Interviewer: What chemical problem does this site pose?

Designer: The target, a YHS domain-containing protein from the Terrabacteria group, mixes greasy methionines and cysteines with charged side chains across loops, strands and helix. A nanobody must cover the nonpolar patches without stranding the polar groups. All structures and binding effects here are computed, not measured.

Interviewer: The target sequence is: MPKIPFFSKHPDTATDPVCKMDVDVSNPNGGTHEHDGETYYFCAPGCRVAFSKEPAKYLDPNFEGMHM

The starting nanobody, numbered sequentially rather than by an antibody scheme, is: QVQLVESGGGVVQPGRSLRLSCAASGSTSNIFVMGWYRQAPGKQRELVASINIDNGATNYADSVKGRFTISRDNSKNTMYLQMNSLKPEDTAVYYCYALGDIYEGGTLTGAVFYWGQGTQVTVSS

This is the structural model for those sequences.
């Protein structure tokens, strides 16, 4: 294979829990935040700040990230 | 506040191309991600493509990689989705979205999502 598969279960990418974008863990534009011993990666600083205030909200499997 | 205006949807035959546009207006200086979701009949809304405005990084759903390209006009708050080699399974309403920083007194306090009204793309013979 010329490269690692694209889905986000490998340590080279992680899903931003706020915006749901896949983020390069080696270069997370929004930085990181640790919660309950887990490191989360963000596509932008606004996502990191939103997550840090309400981590349980964004980790809830019923959170869709968006309302219409 | 931010307003998003989509254009470029339509009906095309399989194998053809369409280019969607999304123009953002209003308080746009704090937008840091723009992108597209789509929703096909009877299916959940899914992310199609997104772009980080600050560094240009892109993300694509596996189902569209190699066929769709998201891009942005550097001089405007306009985002494009070039959709090549269209398939019937690409039929959906395509929604532009933007993610913006919230500042209070110059301090970053969170983020907010903005949504367009959607544009229909239909790929059928």
């Amino acid at each position: 294979m010329p490269k690692i598969p694209f889905f986000s279960k490998h340590p080279d990418t992680a899903t931003d829990p706020v915006c749901k974008m896949d983020v390069d863990v080696s270069n997370p534009n929004g930085g990181t935040h640790e919660h309950d011993g887990e490191t989360y990666y963000f596509c932008a600083p606004g996502c990191r700040v939103a997550f840090s205030k309400e981590p349980a909200k964004y980790l809830d499997p019923n959170f869709e990230g968006m309302h219409m | 506040q931010v307003q998003l205006v989509e254009s470029g949807g339509g009906v095309v035959q399989p194998g053809r191309s369409l280019r969607l546009s999304c123009a953002a207006s209003g308080s746009t200086s704090n937008i840091f991600v723009m992108g597209w979701y789509r929703q096909a009949p009877g299916k959940q809304r899914e992310l199609v493509a997104s772009i980080n405005i600050d560094n240009g990084a892109t993300n694509y759903a596996d189902s569209v990689k190699g066929r769709f390209t998201i891009s942005r006009d550097n001089s405007k708050n306009t985002m494009y989705l070039q959709m090549n080699s269209l398939k019937p399974e690409d039929t959906a309403v395509y929604y532009c979205y933007a993610l913006g920083d919230i500042y209070e007194g110059g301090t970053l306090t969170g983020a907010v999502f903005y949504w367009g009204q959607g544009t229909q793309v239909t790929v059928s013979s």

What does S50→N + L99→I, in CDR2 and CDR3, do?

Designer: It ranks level with the start, which remains the incumbent. The start has no reliable placement on the target. In the mutant, N50 hydrogen-bonds to the target's C19 backbone and rests against its M21, while I99 meets C19, yet these contacts bring no advantage.

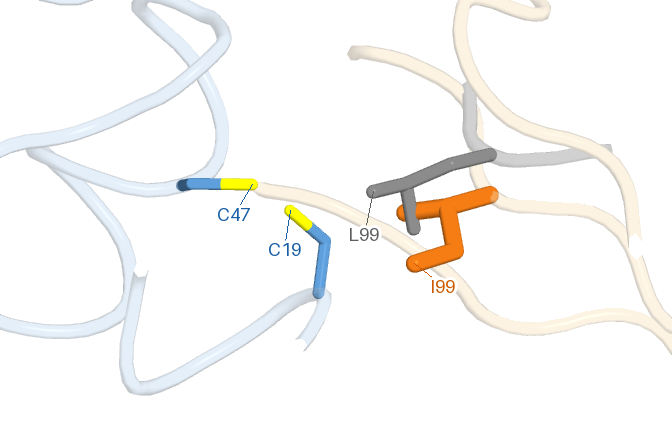
L99→I near target C19 and C47, with the old side chain gray, the new one orange and target residues blue. Dashes in these pictures mark polar contacts in a single prediction; some don't hold up in repeat predictions, and the text doesn't count them.

Interviewer: And N52→S + A57→Y in CDR2, + L99→M in CDR3?

Designer: Predicted affinity rises sharply, making this the incumbent. Y57 lies against the target's H10, D22 and D24 and hydrogen-bonds to D24. M99 covers target C19, and S52 grazes M21. Tyrosine offers a broad face and a hydroxyl suited to a carboxylate, so it may anchor the pose, though the edits share the credit.

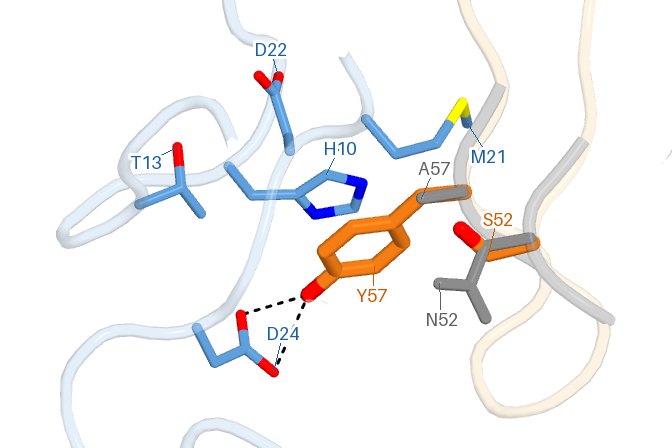
A57→Y + N52→S near target H10, M21, D22 and D24, with the old binder laid onto the new pose.

Interviewer: What about D54→F in CDR2, + D101→E + F113→L in CDR3?

Designer: The rank hardly moves, so none is kept. F54 trades a hydrogen bond to target N29 for packing against N29 and A44. E101 preserves the bond to the target's G46 backbone, and L113 still touches M66, exchanging G65 for H67. Gains and losses may cancel.

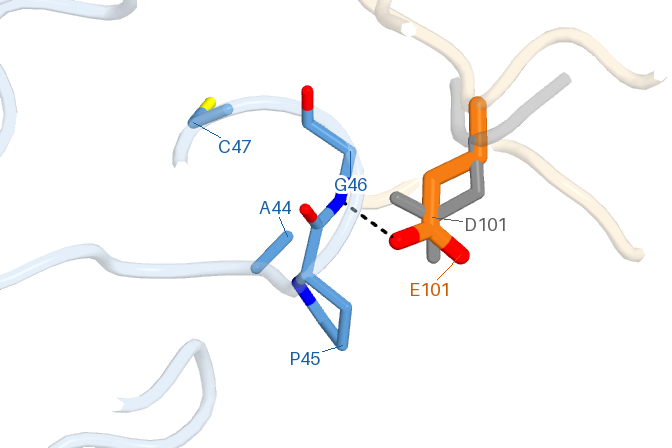
D101→E beside target A44, P45, G46 and C47.

Interviewer: Within CDR2, how does D54→N + N59→D fare?

Designer: It ranks better and becomes the incumbent. Where D54 bonds to target N29, N54 leans on that residue and bonds to the C43 backbone; an amide can donate hydrogen bonds, unlike a carboxylate. D59 gives up the target's K20 backbone and M21 for a salt bridge with K9. Either edit could be responsible.

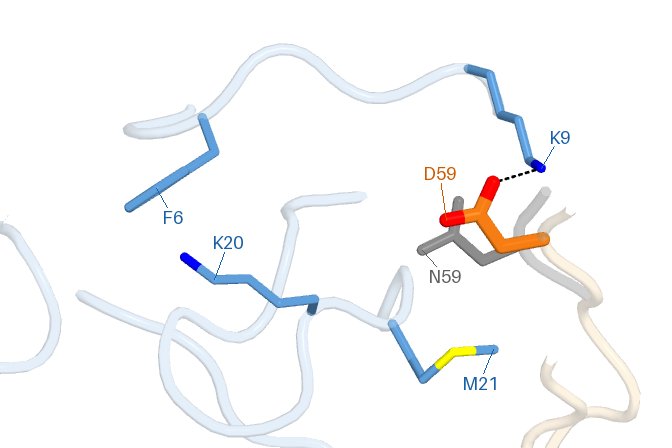
N59→D among target F6, K9, K20 and M21.

Interviewer: Take F32→L in CDR1, + N54→E + Y57→F.

Designer: That scores far below the incumbent, with no dependable pose. It removes the ring that covers target C43, A44 and C47, the amide that bonds to C43, and the hydroxyl that bonds to D24. Any of these losses could matter.

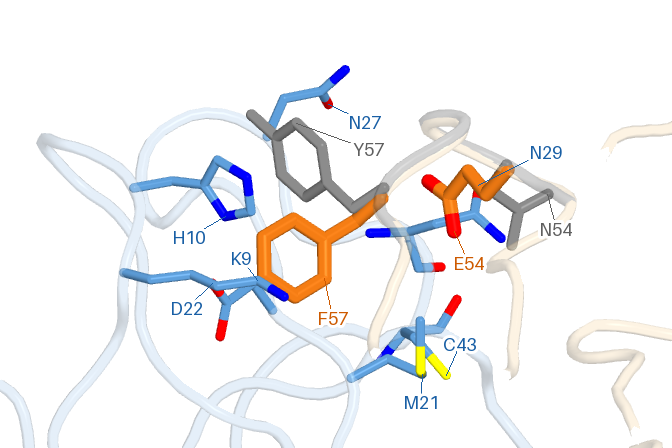
Y57→F + N54→E laid onto the earlier pose, near target H10, D22, N29 and C43.

Interviewer: What comes of I102→D + E104→D in CDR3?

Designer: Predicted affinity is essentially unchanged, and the incumbent stays. Neither position holds a lasting contact with the target before or after, which may explain the indifference.

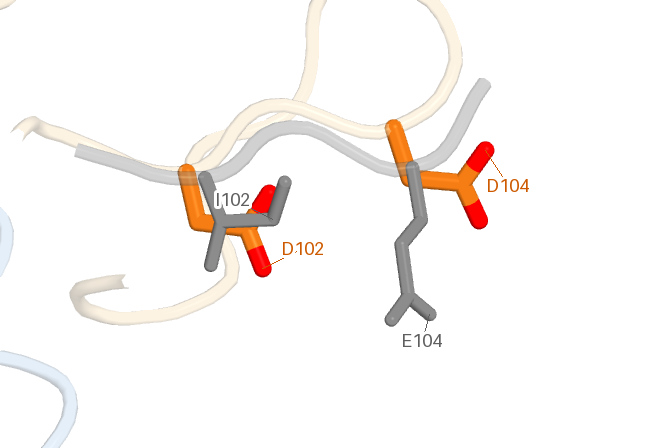
I102→D + E104→D, with no target residue close enough to draw.

Interviewer: And S52→L in CDR2, + G110→P in CDR3?

Designer: The pair is predicted to impair binding severely, and the placement becomes uncertain. In the incumbent, S52 skims target M21, and G110 skims the helix at G46, V49 and A50. Light contact need not mean spare room: leucine adds bulk, and proline restricts the backbone.

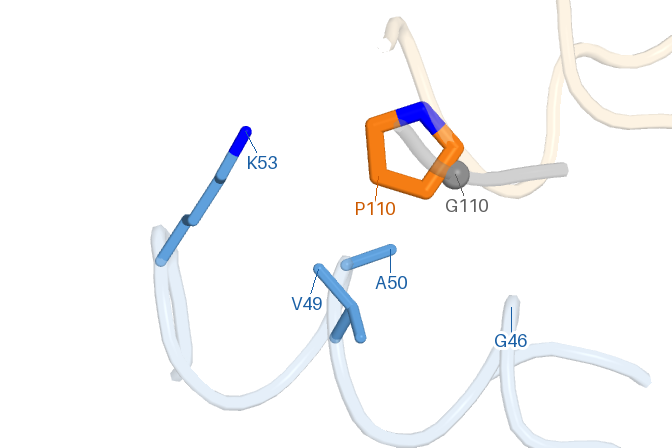
G110→P beside target G46, V49, A50 and K53.

Interviewer: How about F32→W + T58→S, in CDR1 and CDR2?

Designer: It ranks much lower. W32 keeps target A44 but leaves C43 and C47 for N29 and P45, while S58 loses a faint touch on M21. The binder's N54 and Y57 lose their hydrogen bonds, and its D59 nears the like-charged target D22. The larger ring may be shifting the whole interface.

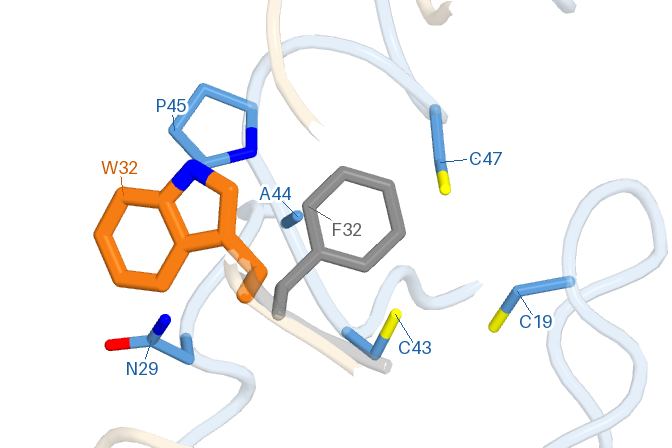
F32→W among target N29, C43, A44, P45 and C47.

Interviewer: What happens with N54→E + Y57→T + G110→L?

Designer: Predicted affinity falls steeply, and no clear pose emerges. Glutamate cannot donate N54's bond to the target backbone, threonine lacks tyrosine's reach toward target D24, and leucine may crowd the helix. Their effects cannot be separated.

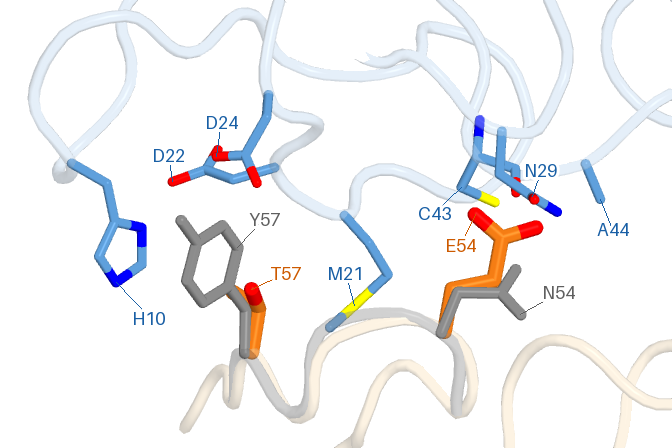
Y57→T + N54→E laid onto the earlier pose, near target D22, D24, N29 and C43.

Interviewer: And I102→D + F113→V, both in CDR3?

Designer: This is predicted to improve binding, and it takes over as incumbent. D102 stays clear of the target, and V113 touches target M66 as phenylalanine does. The binder's framework W115 moves from target M68 to H67. Since I102→D also appears in a neutral mutant, valine is the likelier contributor, but the contacts do not clearly explain the gain.

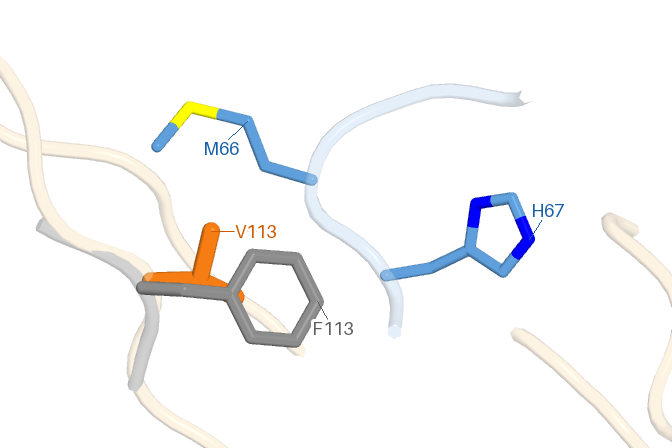
F113→V beside target M66 and H67.

Interviewer: What about V33→W in CDR1, + D101→S in CDR3?

Designer: It ranks far worse and has no trustworthy placement. V33 sits against target M21, where tryptophan may not fit, and serine may be too short to replace D101's bond to the target's G46 backbone.

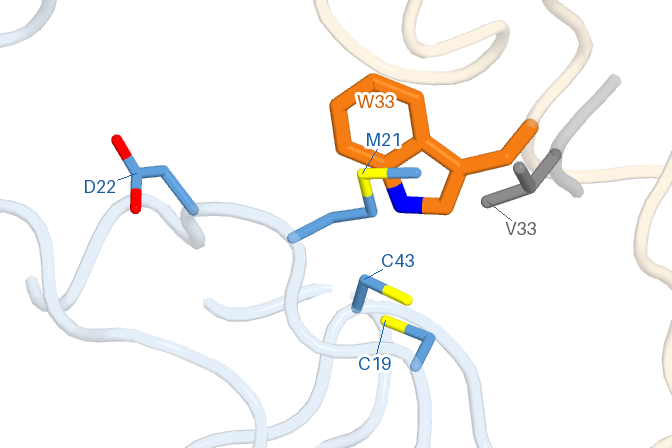
V33→W near target C19, M21, D22 and C43.

Interviewer: How does S50→E + Y57→W + G110→V compare?

Designer: It scores well below the incumbent, without a settled pose. Glutamate brings charge to where S50 meets the nonpolar target M21. Tryptophan stays aromatic but lacks the hydroxyl that bonds to target D24, and valine adds bulk beside the helix. Each is a plausible cost.

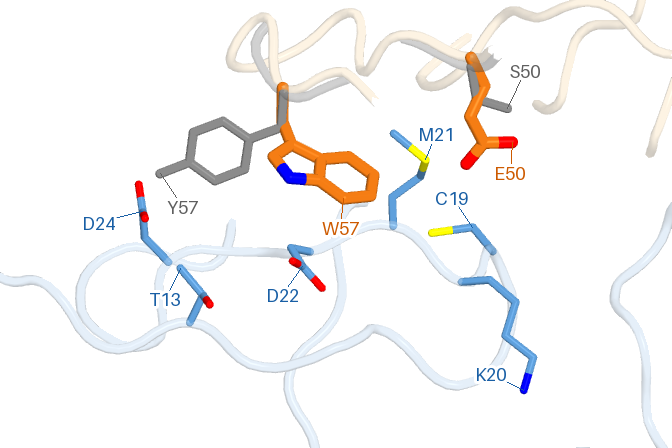
Y57→W + S50→E laid onto the earlier pose, near target K20, M21, D22 and D24.

Interviewer: And F32→I + Y57→N?

Designer: Predicted affinity falls a long way, and the pose is unresolved. Isoleucine is still greasy but offers no flat face to target C43, A44 and C47. Asparagine can hydrogen-bond, but probably cannot span D22 and D24 as tyrosine does.

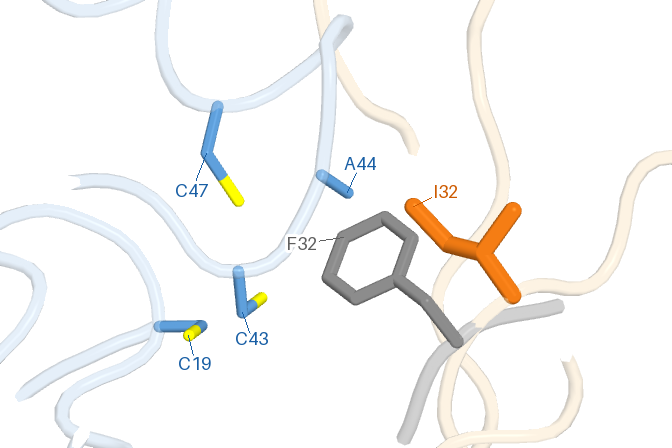
F32→I near target C19, C43, A44 and C47.

Interviewer: What does Y57→R + V113→M do?

Designer: It ranks lower. Despite its positive charge, R57 forms no salt bridge: it leaves target D24, lies along M21 and D22, and bonds to the D22 backbone. M113 still meets target M66, but the binder's framework Y37 switches from target H67 to the E64 backbone. Both regions rearrange, so either edit may contribute.

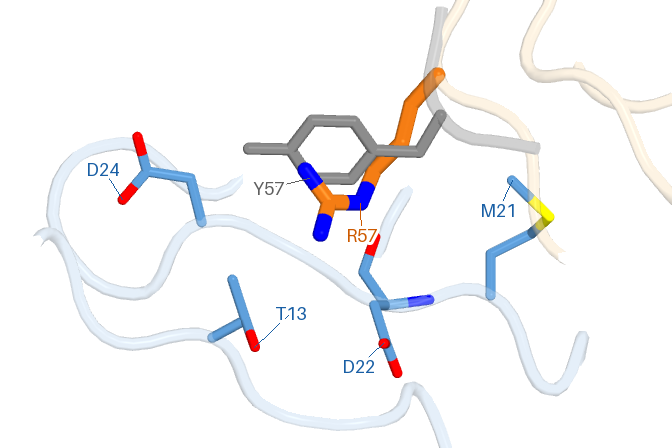
Y57→R near target T13, M21, D22 and D24.

Interviewer: Consider S50→R + I51→D + D59→W, all in CDR2.

Designer: The mutant ranks much worse. R50 keeps target M21 and adds packing and a backbone bond at K20, but W59 loses the incumbent's contact with M21. D51 only brushes M21, as isoleucine does. Position 51 usually points into a nanobody's core, so a charge there may disturb the fold, which interface contacts would not show.

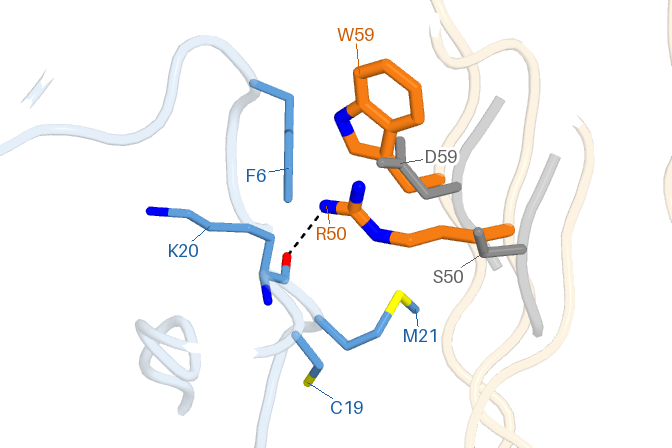
S50→R + D59→W near target F6, C19, K20 and M21.

Interviewer: And F32→Y + L108→W, in CDR1 and CDR3?

Designer: A large fall in predicted affinity follows, with no convincing pose. Tyrosine adds a hydroxyl where F32 meets the target's cysteines, and tryptophan enlarges the side chain resting on target P45, G46 and V49. Either spot may be too snug.

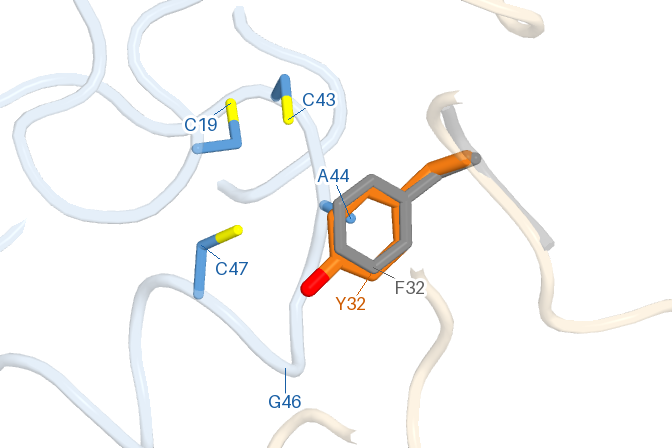
F32→Y laid onto the earlier pose, near target C43, A44 and C47.

Interviewer: What about Y57→T + D101→S?

Designer: It scores far below the incumbent. T57 touches target M21 instead of D22 and D24, while S101 only grazes G46, without the hydrogen bond. The binder's D59 also approaches the like-charged target D22. Both shorter side chains seem to fall short of their former partners.

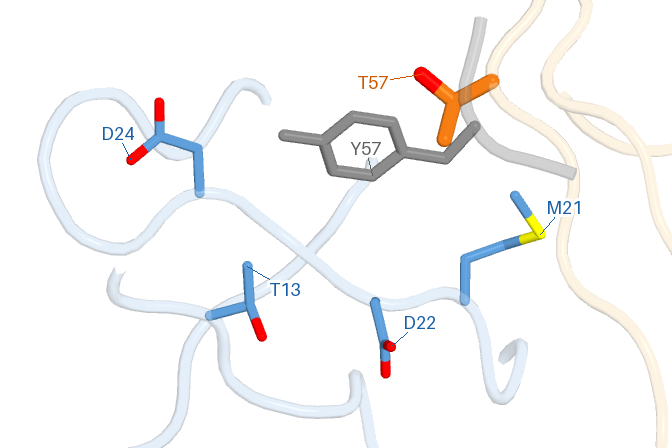
Y57→T near target T13, M21, D22 and D24.

Interviewer: And S50→D + L108→Y?

Designer: These are predicted to impair binding greatly, leaving the placement in doubt. Aspartate puts a charge against target M21, where burial would be costly, and tyrosine may sit less well than leucine on the target helix.

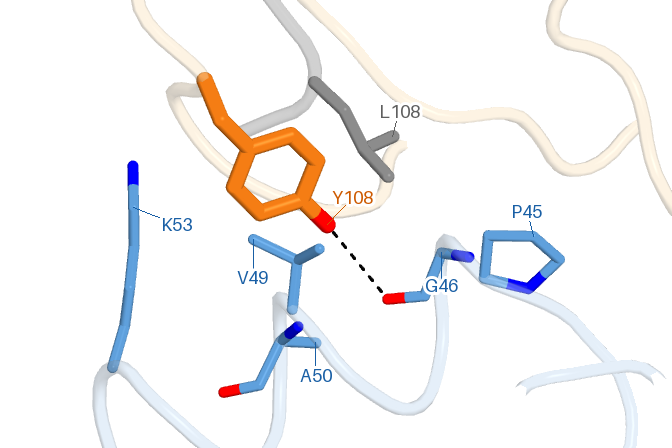
L108→Y beside target P45, G46, V49, A50 and K53.

Interviewer: Which design comes out best?

Designer: The one carrying N52→S + D54→N + A57→Y + N59→D + L99→M + I102→D + F113→V. It ranks far above the start, though its predicted interface is only moderately confident.

Its sequence is: QVQLVESGGGVVQPGRSLRLSCAASGSTSNIFVMGWYRQAPGKQRELVASISINNGYTDYADSVKGRFTISRDNSKNTMYLQMNSLKPEDTAVYYCYAMGDDYEGGTLTGAVVYWGQGTQVTVSS

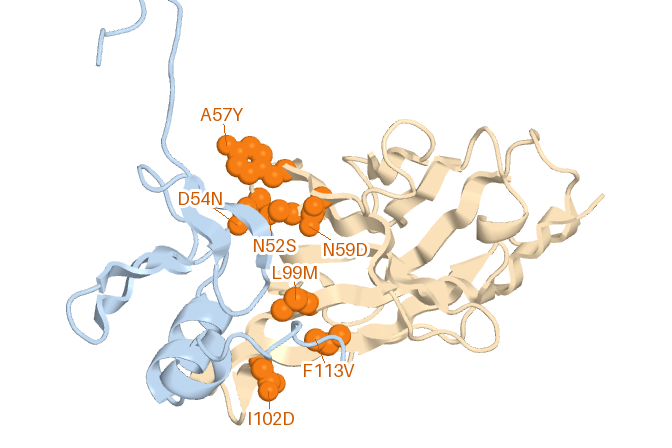
The final complex, with the target pale blue, the binder pale orange and side chains that differ from the start as orange spheres.

Interviewer: So what does this target want from a binder?

Designer: The predictions favor nonpolar cover for its cysteines and methionines, edged with hydrogen bonds. Binder F32 covers target C43, A44 and C47, and M99 spans C19 and M66. Compact V33 and S50 meet target M21, as does D59, whose earlier salt bridge is absent from the final model.

At the polar edge, they favor tyrosine at binder position 57 for target D22 and D24. Binder N54, N55 and D101 bond to the target backbone at C43, D22 and G46, respectively. Along the target helix, binder L108 supplies aliphatic packing, T109's backbone bonds to K53, and G110 leaves room. At the target's tail, binder V113 meets M66, while framework Y37 and W115 hold H67.

They disfavor replacing binder F32 or Y57, enlarging V33, S52, L108 or G110, shortening D101, and putting charge at 50 or 51. Those warnings all come from combined edits, so they are firmest at positions such as 32 and 57, where varied replacements consistently accompany a lower rank.